The starting design is an antibody Fv with no well-defined modelled position on its target, a bacterial ribbon-helix-helix CopG domain-containing protein. Every structure and binding effect here is computed, and none is measured.

Target sequence: MMAMMEGRCYERHDFQVLVLQEFGKRRPRSPEETKRLQEEYLRLLEEIPRMWEEFVEKHKNIYERFGYLDVVVHDDLRVERKKLQRGRPKEEKSKSYRITVRLDDELYELLQKYCQTKNMSESEAVRQLISELKWKRF

Starting design: VH: QVQLQESGPGLVKPSQTLSLTCSFSGFSLSTNKFIAGWIRQPSGKGLEWLAHIFWDGITSYNPSLKSRLTISKDTSKNQVSLKITSVTAADTAVYFCARINLFSQGFASWGQGTLVTVSS VL: DIQMTQSTSSLSASVGDRVTITCRASQSIWFRLNWYQQKPGKAVKLLIYWADILQSGVPSRFSGSGSGTDYTLTISSLQQEDFATYFCQQFEFLPLTFGQGTKLEIK

A model of the two together, with the target as the first chain:
């Protein structure tokens, strides 16, 4: 069990779950060890609000932009932000960006068939198809 | 030492909200850190975890029922409660409350259960 | 979700028998497994936690073992009061999930 816990944290609750899951990799072997680990677990629970607040403050610009932080918890319970944080920014979006693509005949025919079936413009269809990526795992 | 007692309506009509209360004795929810939760068991079937709540108000729900469940606590009354909205016959079960061990996530103390029947 | 499978739903045994009940997880749960005893009309009782640690007040004839995906509960010499339904439960991942139970009946 060597993999670090990683997860997307929108709020303290998400962070708490992740940190506690990493702590939970510590396997007790006796009732006495269980008692010691339960005491450590309690102390960790008391510290988690401060840990989260400090982590959010450290990464404030990212958190304000995205509304979440992608977190890595190490086996010593040190936390860091995942370097390649991806996802949709929280902010309300205008249609500020323009893309231009060239399509071969096959792709163009598929797009036209989709637009016709759904009664959509090409722009509407592309925006809808792109928005559906939020339901796919990457 | 720790004792839990479920209290519920017995009979609920379809589409109504089921409300359950778990009363603790021998353990103070206002002075102790706790995790408490709800498990149900339809007649002749297995156990299903529904939800739990931490002393600080953090909750977790079974995603198969999450939109219909609300778990809450009232530490001044030494109680934990569960609401299930829009009930159907599939919600007929014995409902248990339990205290969860902080580290082992075992249900160390259980109530005896209360039967809830959903019937018109 | 982690599925917990108890392949035997019912077992018949006599007082004095050695009984083994098995539990399999759909993926590795790394010893994060508890065992419970259920009798009709009574509160469910925690027997074993962390796969193999005996809960306080539980008789030493109960023991647990296993690793990875495969876990067992053993009763070394069955007593009259041990006729009950036994459940495993994993706590590696949410939602917390239980095996469907093994009912131990008198022969």
């Amino acid at each position: 069990m060597m993999a670090m816990m990683e997860g997307r944290c929108y709020e303290r609750h998400d962070f708490q779950v992740l940190v506690l899951q990493e702590f939970g990799k510590r396997r007790p072997r006796s009732p006495e060890e269980t008692k010691r680990l339960q005491e450590e677990y309690l102390r960790l629970l008391e510290e988690i609000p401060r840990m989260w607040e400090e982590f959010v403050e450290k990464h404030k610009n990212i958190y304000e932009r995205f509304g979440y932080l992608d977190v890595v918890v190490h086996d010593d319970l040190r936390v860091e932000r995942k370097k390649l944080q991806r996802g949709r920014p929280k902010e309300e979006k205008s249609k500020s960006y323009r893309i231009t693509v060239r399509l071969d005949d096959e792709l163009y025919e598929l797009l036209q068939k989709y637009c016709q079936t759904k009664n959509m413009s090409e722009s509407e269809a592309v925006r809808q198809l792109i928005s559906e990526l939020k339901w796919k795992r990457f | 030492q720790v004792q839990l007692q479920e209290s519920g309506p017995g009979l609920v009509k379809p589409s109504q909200t089921l409300s359950l209360t778990c009363s603790f004795s021998g353990f103070s929810l206002s002075t102790n850190k706790f995790i408490a939760g709800w498990i149900r068991q339809p007649s002749g079937k297995g156990l299903e975890w529904l939800a739990h709540i931490f002393w600080d108000g953090i909750t977790s729900y079974n995603p198969s029922l999450k939109s219909r469940l609300t778990i809450s606590k009232d530490t001044s009354k030494n109680q934990v409660s569960l609401k299930i909205t829009s009930v159907t016959a599939a919600d007929t079960a014995v409902y248990f409350c339990a205290r969860i061990n902080l580290f082992s996530q075992g249900f160390a103390s259980w109530g005896q259960g209360t039967l809830v029947t959903v019937s018109s | 979700d982690i599925q917990m499978t108890q392949s035997t739903s019912s077992l018949s045994a006599s007082v004095g028998d050695r009984v083994t009940i098995t539990c399999r997880a759909s993926q590795s749960i790394w010893f994060r497994l508890n065992w419970y005893q259920q009798k009709p009309g009574k509160a469910v009782k925690l027997l074993i936690y962390w796969a193999d640690i005996l809960q306080s007040g539980v008789p030493s004839r109960f023991s647990g073992s296993g690793s990875g995906t495969d876990y067992t509960l053993t009763i070394s010499s069955l007593q009259q009061e041990d006729f009950a339904t036994y459940f495993c439960q994993q706590f590696e991942f949410l939602p917390l999930t239980f095996g469907q139970g093994t009912k131990l009946e008198i022969k």

Numbering runs sequentially along each chain. Binder residues are marked heavy or light, and all others belong to the target. Each round applies one or more swaps to the reference, the best design so far.

Q: Round 1 pairs heavy L102I in CDR-H3 with light Y49K in the framework, where neither old residue has a known contact. Can the pair be regarded as beneficial for predicted binding?

A: No, it is detrimental. Shifting an aliphatic branch and trading a ring for a positive charge leaves the pose unsettled, so contacts cannot explain the decline.

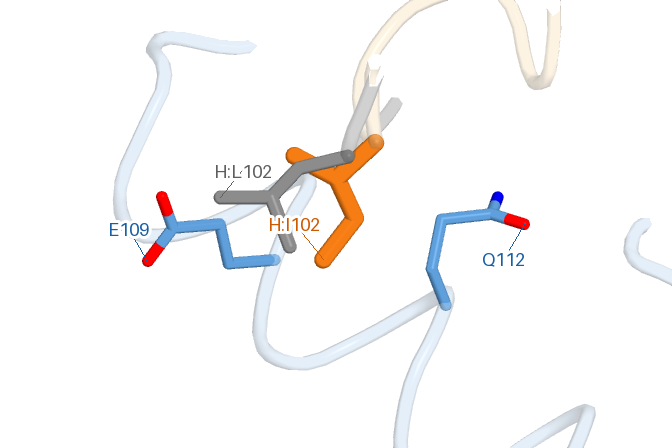
Heavy L102I appears near target E109 and Q112, with the old binder laid onto the new pose, the old side chain gray, the new orange and target residues blue. The close-ups each come from a single predicted structure, whose polar contacts are dashed; the text follows the consensus of the predictions, so the two can differ.

Q: Round 2 makes heavy K33H in CDR-H1 and light R32W in CDR-L1, replacing two positive residues with no established partners. Is this an upgrade for modelled binding?

A: No, it's a downgrade. The new rings find no dependable placement, and their separate effects are unknown.

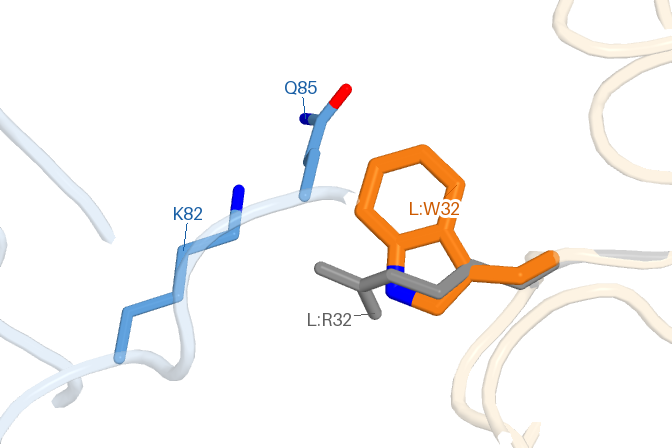
Light R32W is shown in an overlay with target K82 and Q85.

Q: Round 3 tries light R32Q alone, turning that arginine into a neutral amide. Does the variant lose or gain predicted affinity?

A: It loses predicted affinity. The charge or reach of arginine may matter, but the pose is too uncertain to show how.

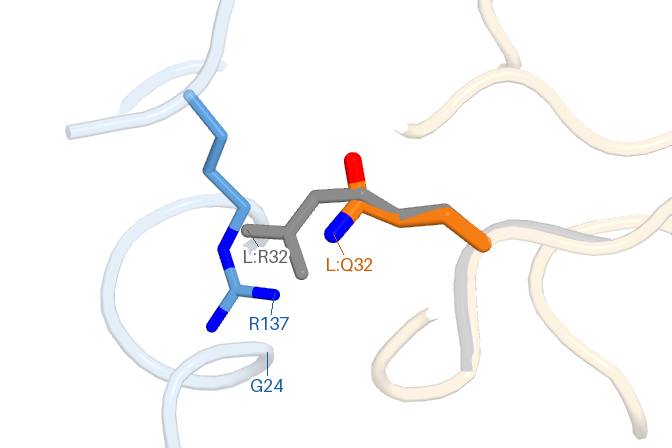
Light R32Q is shown in an overlay with target G24 and R137.

Q: Round 4 combines heavy T59R in CDR-H2, heavy F103L in CDR-H3 and light R32Y, all at positions without defined contacts. Does this do anything to computed binding?

A: Yes, it weakens it. No reliable pose emerges to explain why, and the starting design remains the reference.

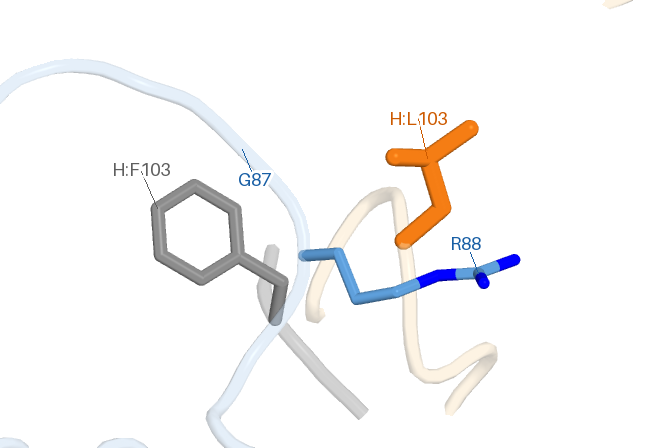
Heavy F103L is shown in an overlay with target G87 and R88.

Q: Round 5 makes heavy L102P, replacing the CDR-H3 leucine whose partners are unknown. Does this push predicted affinity up or down?

A: Up, by a wide margin, and the variant becomes the reference. The binder now has a defined pose, with the proline against target Y41 and L42. Proline restricts the backbone and may hold the loop in a shape that suits this helix. That would also explain why isoleucine, though hydrophobic, brings no such gain in round 1.

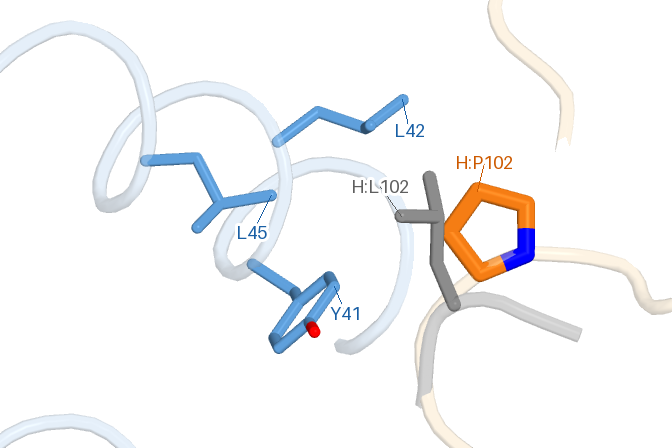
Heavy L102P is shown with target Y41, L42 and L45.

Q: Round 6 makes heavy I58V in CDR-H2 and heavy F103V. The isoleucine rests on target R137, while the phenylalanine meets F23, R26, P28, L37, Q38 and Y41. Would these swaps make the binder better?

A: Probably, yes. Predicted binding improves, and both carry forward. The pose shifts, placing heavy V58 on H13 and heavy V103 among P28, T34, L37 and Q38. Heavy D56 gains a hydrogen bond to Q16, and heavy Q105 gains one to the G24 backbone. Heavy K33 trades its E46 salt bridge for packing against L45, while heavy W55 and heavy P102 leave L42. Smaller side chains may permit this reseating, though neither swap can take sole credit.

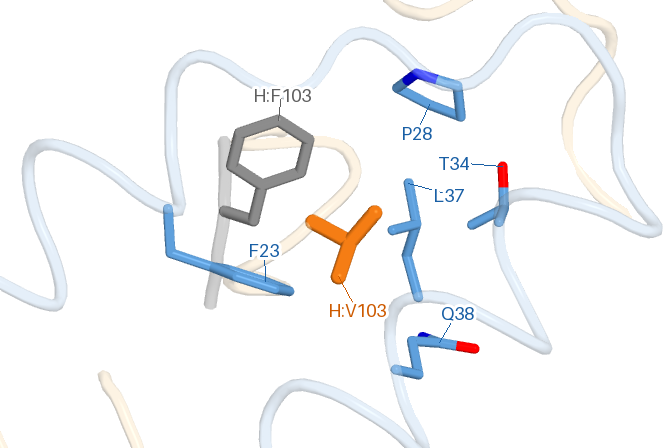
Heavy F103V is shown in an overlay with target F23, P28, T34, L37 and Q38.

Q: Round 7 combines heavy N101F in CDR-H3 with light F31Y and light R32K in CDR-L1. The asparagine hydrogen-bonds to target Q38, the phenylalanine lies against R27, and the arginine grazes M2 and K25. Can this set be considered beneficial for modelled binding?

A: No, it is strongly detrimental. Heavy F101 finds no stable partner, although light Y31 keeps R27 and light K32 hydrogen-bonds to the G24 backbone. The binder moves, regaining the E46 salt bridge but losing the Q16 hydrogen bond and the contact of heavy V103 with T34. A bulky ring in a small polar site is a plausible cause.

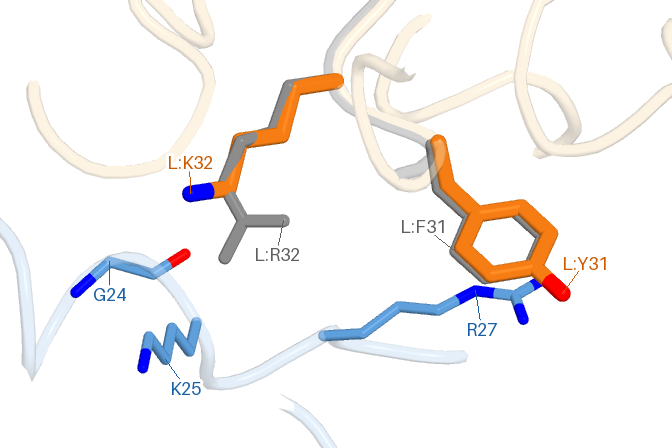
Light R32K and light F31Y are shown in an overlay with target G24, K25 and R27.

Q: Round 8 makes only heavy N101R, replacing the same partner of target Q38. Is it a predicted upgrade over the reference?

A: No, it's a steep downgrade, and the pose becomes uncertain. Arginine can form hydrogen bonds too, so its length or charge probably fits poorly here.

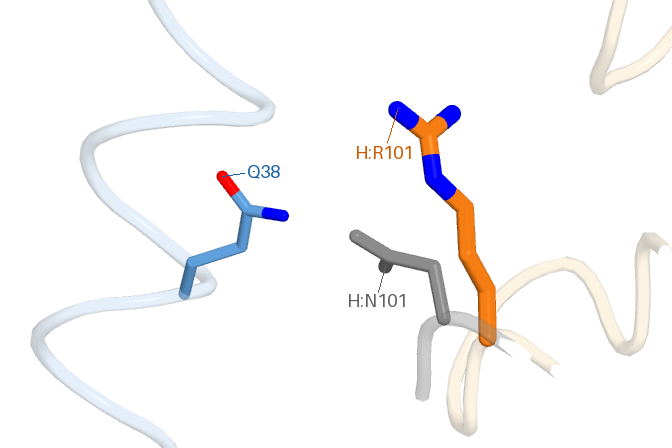
Heavy N101R is laid onto the earlier pose beside target Q38.

Q: Round 9 makes heavy V58I and heavy S60Y in CDR-H2, plus light F93N in CDR-L3. The valine touches target H13, and the other two have no lasting contacts. Does the variant lose or gain computed affinity?

A: It gains computed affinity and becomes the reference. The restored heavy I58 stays on H13, heavy Y60 just brushes V17, and light N93 has no steady partner. Fuller coverage of this helix may help, but such small contact changes explain the gain only in part, and no swap is isolated.

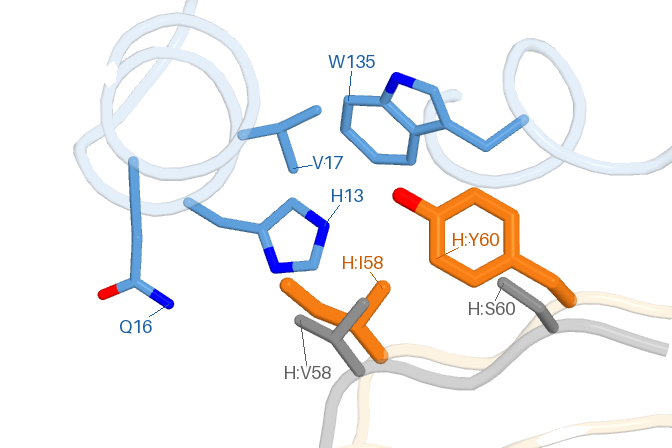
Heavy V58I and heavy S60Y are shown with target H13, Q16, V17 and W135.

Q: Round 10 tries heavy I58L, where isoleucine sits against target H13. Does it do anything to predicted binding at all?

A: Not really, it's neutral, so the reference stands. Leucine keeps H13 and also reaches V17, suggesting that this patch accepts either branching pattern.

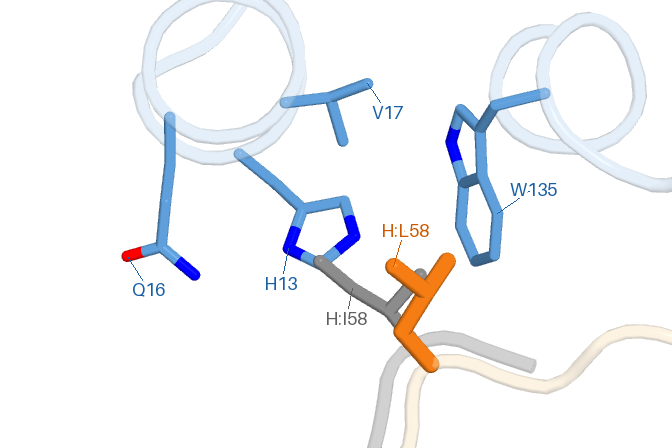
Heavy I58L is shown with target H13, Q16, V17 and W135.

Q: Round 11 makes heavy T59V, at a threonine with no consistent target contact. Does modelled affinity go up or down?

A: Neither direction, it seems, and the swap is not kept. The similarly sized valine also lacks a partner, which may explain the tolerance. Light R32 loses its packing against target M2 at no evident cost.

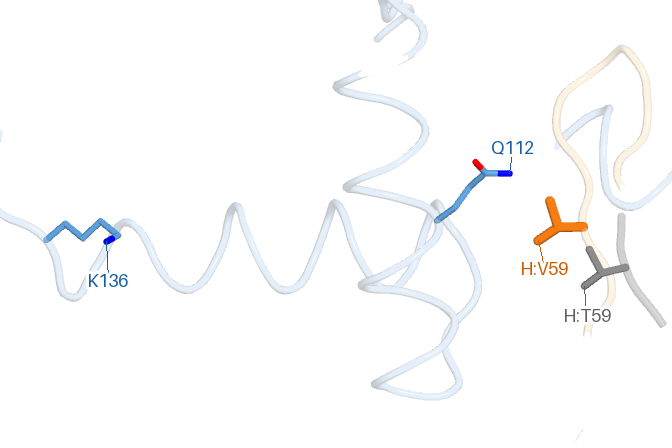
Heavy T59V is shown with target Q112 and K136.

Q: Round 12 pairs heavy I58D with heavy P102L, replacing residues that rest on target H13 and Y41 respectively. Would this make the binder better?

A: Probably not; predicted binding looks far worse. The aspartate has no stable contact, while the leucine touches Y41 and L42. The pose shifts, and heavy Q105 loses its bond to the G24 backbone. Since leucine still reaches the helix, lost loop rigidity, lost packing on H13 or both may be responsible.

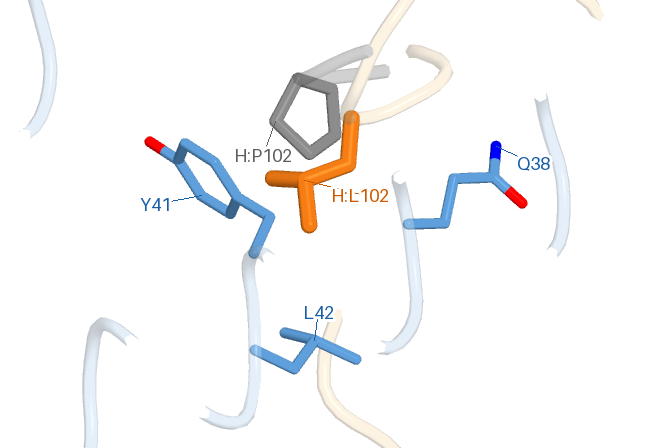
Heavy P102L is shown with target Q38, Y41 and L42.

Q: Round 13 makes heavy N101F and light F31Y, where the old residues hydrogen-bond to target Q38 and lean on R27 respectively. Can this pair be regarded as beneficial for predicted engagement?

A: No, it is highly detrimental. Heavy F101 presses against T34 and Q38 without the hydrogen bond, and light Y31 stays on R27. As the binder shifts, heavy D56 exchanges its Q16 bond for a salt bridge to R12, heavy K33 pairs with E46, and heavy V103 leaves T34. The new phenylalanine may displace the loop, though the tyrosine's share is unknown.

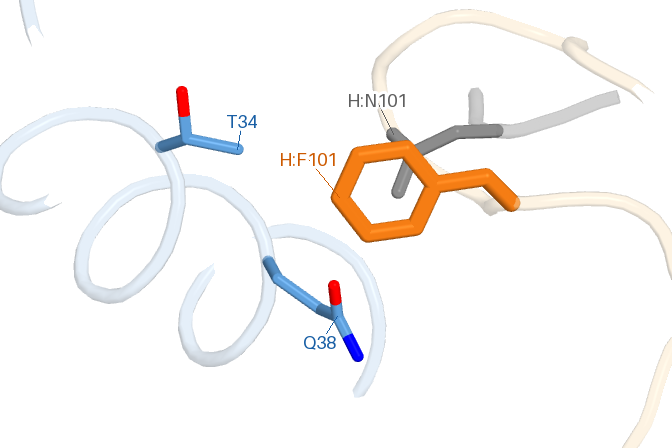
Heavy N101F is shown with target T34 and Q38.

Q: Round 14 tries heavy T59D, putting a negative charge where threonine has no regular target partner. Is it an upgrade for computed binding?

A: No, it's a sideways move, and the reference is unchanged. Aspartate makes no steady contact, and light R32 again slips off target M2. The swapped position probably lies outside the working interface.

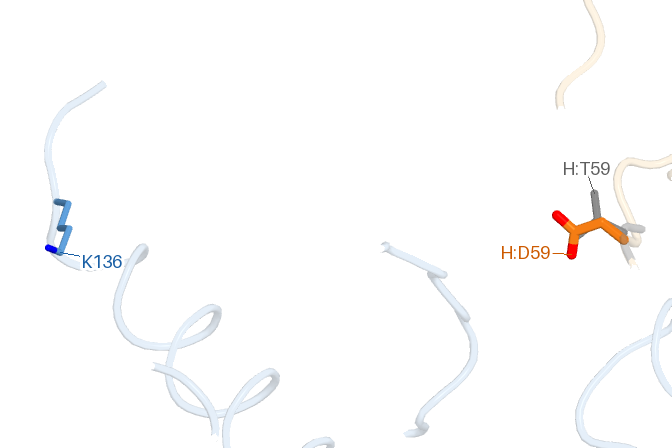
Heavy T59D is shown with target K136.

Q: Round 15 combines heavy I58N with light W50I and light D52A, both in CDR-L2. The old isoleucine touches target H13, the tryptophan covers R27 and P28, and the aspartate forms a salt bridge with R27. Is affinity predicted to be lost or gained?

A: Much is predicted to be lost, and no dependable pose remains. Removing both the broad ring and the countercharge at R27 probably undoes an anchor, although the polar swap facing H13 may contribute.

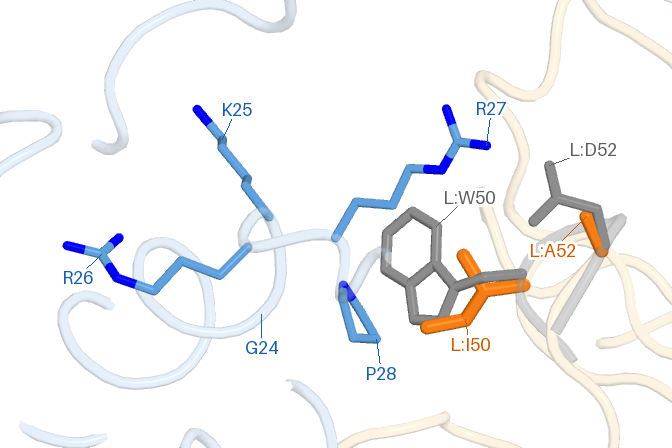
Light W50I and light D52A are laid onto the earlier pose beside target G24 through P28.

Q: Round 16 makes heavy N101L, heavy V103M and, in CDR-L2, light I53L. The asparagine bonds to target Q38, the valine nestles among P28, T34, L37 and Q38, and the isoleucine lies along P28 through P31. Does this do anything to modelled binding?

A: Not really, it's neutral, and the reference stays. Heavy L101 only skims Q38, heavy M103 reaches F23, R26, L37 and Y41, and light L53 keeps P28 and R29. The shifted pose gives up the Q16 and G24 hydrogen bonds but gains the E46 salt bridge. The new contacts may offset the lost ones.

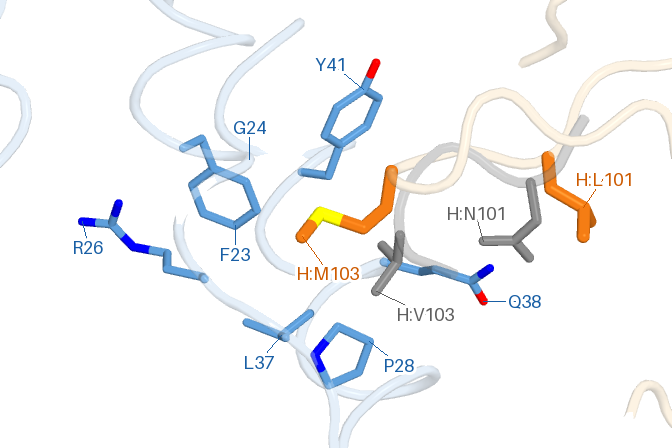
Heavy V103M and heavy N101L are shown with target F23, G24, R26, P28, L37, Q38 and Y41.

The best design overall comes from round 9 and is predicted to bind far better than the start, with a well-defined interface. It carries heavy S60Y, heavy L102P, heavy F103V and light F93N.

Final design: VH: QVQLQESGPGLVKPSQTLSLTCSFSGFSLSTNKFIAGWIRQPSGKGLEWLAHIFWDGITYYNPSLKSRLTISKDTSKNQVSLKITSVTAADTAVYFCARINPVSQGFASWGQGTLVTVSS VL: DIQMTQSTSSLSASVGDRVTITCRASQSIWFRLNWYQQKPGKAVKLLIYWADILQSGVPSRFSGSGSGTDYTLTISSLQQEDFATYFCQQFENLPLTFGQGTKLEIK

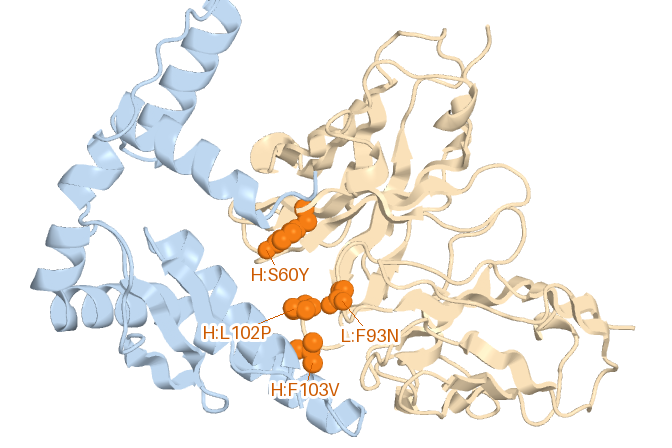
The whole final complex shows the target in pale blue and the binder in pale orange, with side chains that differ from the start as orange spheres.

The predictions favor compact CDR-H3 side chains against the target helix running through T34, Q38 and Y41. Heavy P102 on Y41 has the clearest support, as the only gain from a lone swap. Heavy V103 supplies hydrophobic packing beside it, and heavy N101 offers Q38 a small neutral amide. Variants with arginine or phenylalanine at heavy 101 fare much worse, while leucine is tolerated alongside two other swaps, so fit may matter more than the hydrogen bond itself.

Around the target's R27 loop, the models favor aromatic surfaces from light F31 and light W50, a negative charge from light D52 and an aliphatic side chain at light 53, with light Y49 hydrogen-bonding to T34. These roles rest on contacts and combined swaps. Light R32 is also worth keeping, since every variant replacing it ranks lower.

Elsewhere, the predictions favor isoleucine or leucine at heavy 58 against H13. Heavy K33 and heavy W55 cover L45, while heavy D56 and heavy Q105 hydrogen-bond to Q16 and the G24 backbone. Heavy 59 accepts valine or aspartate without benefit. The computed results argue against very large residues at heavy 101 and against giving up the proline at heavy 102. Less certainly, they also argue against short polar residues at heavy 58 and against stripping the ring and charge that meet R27.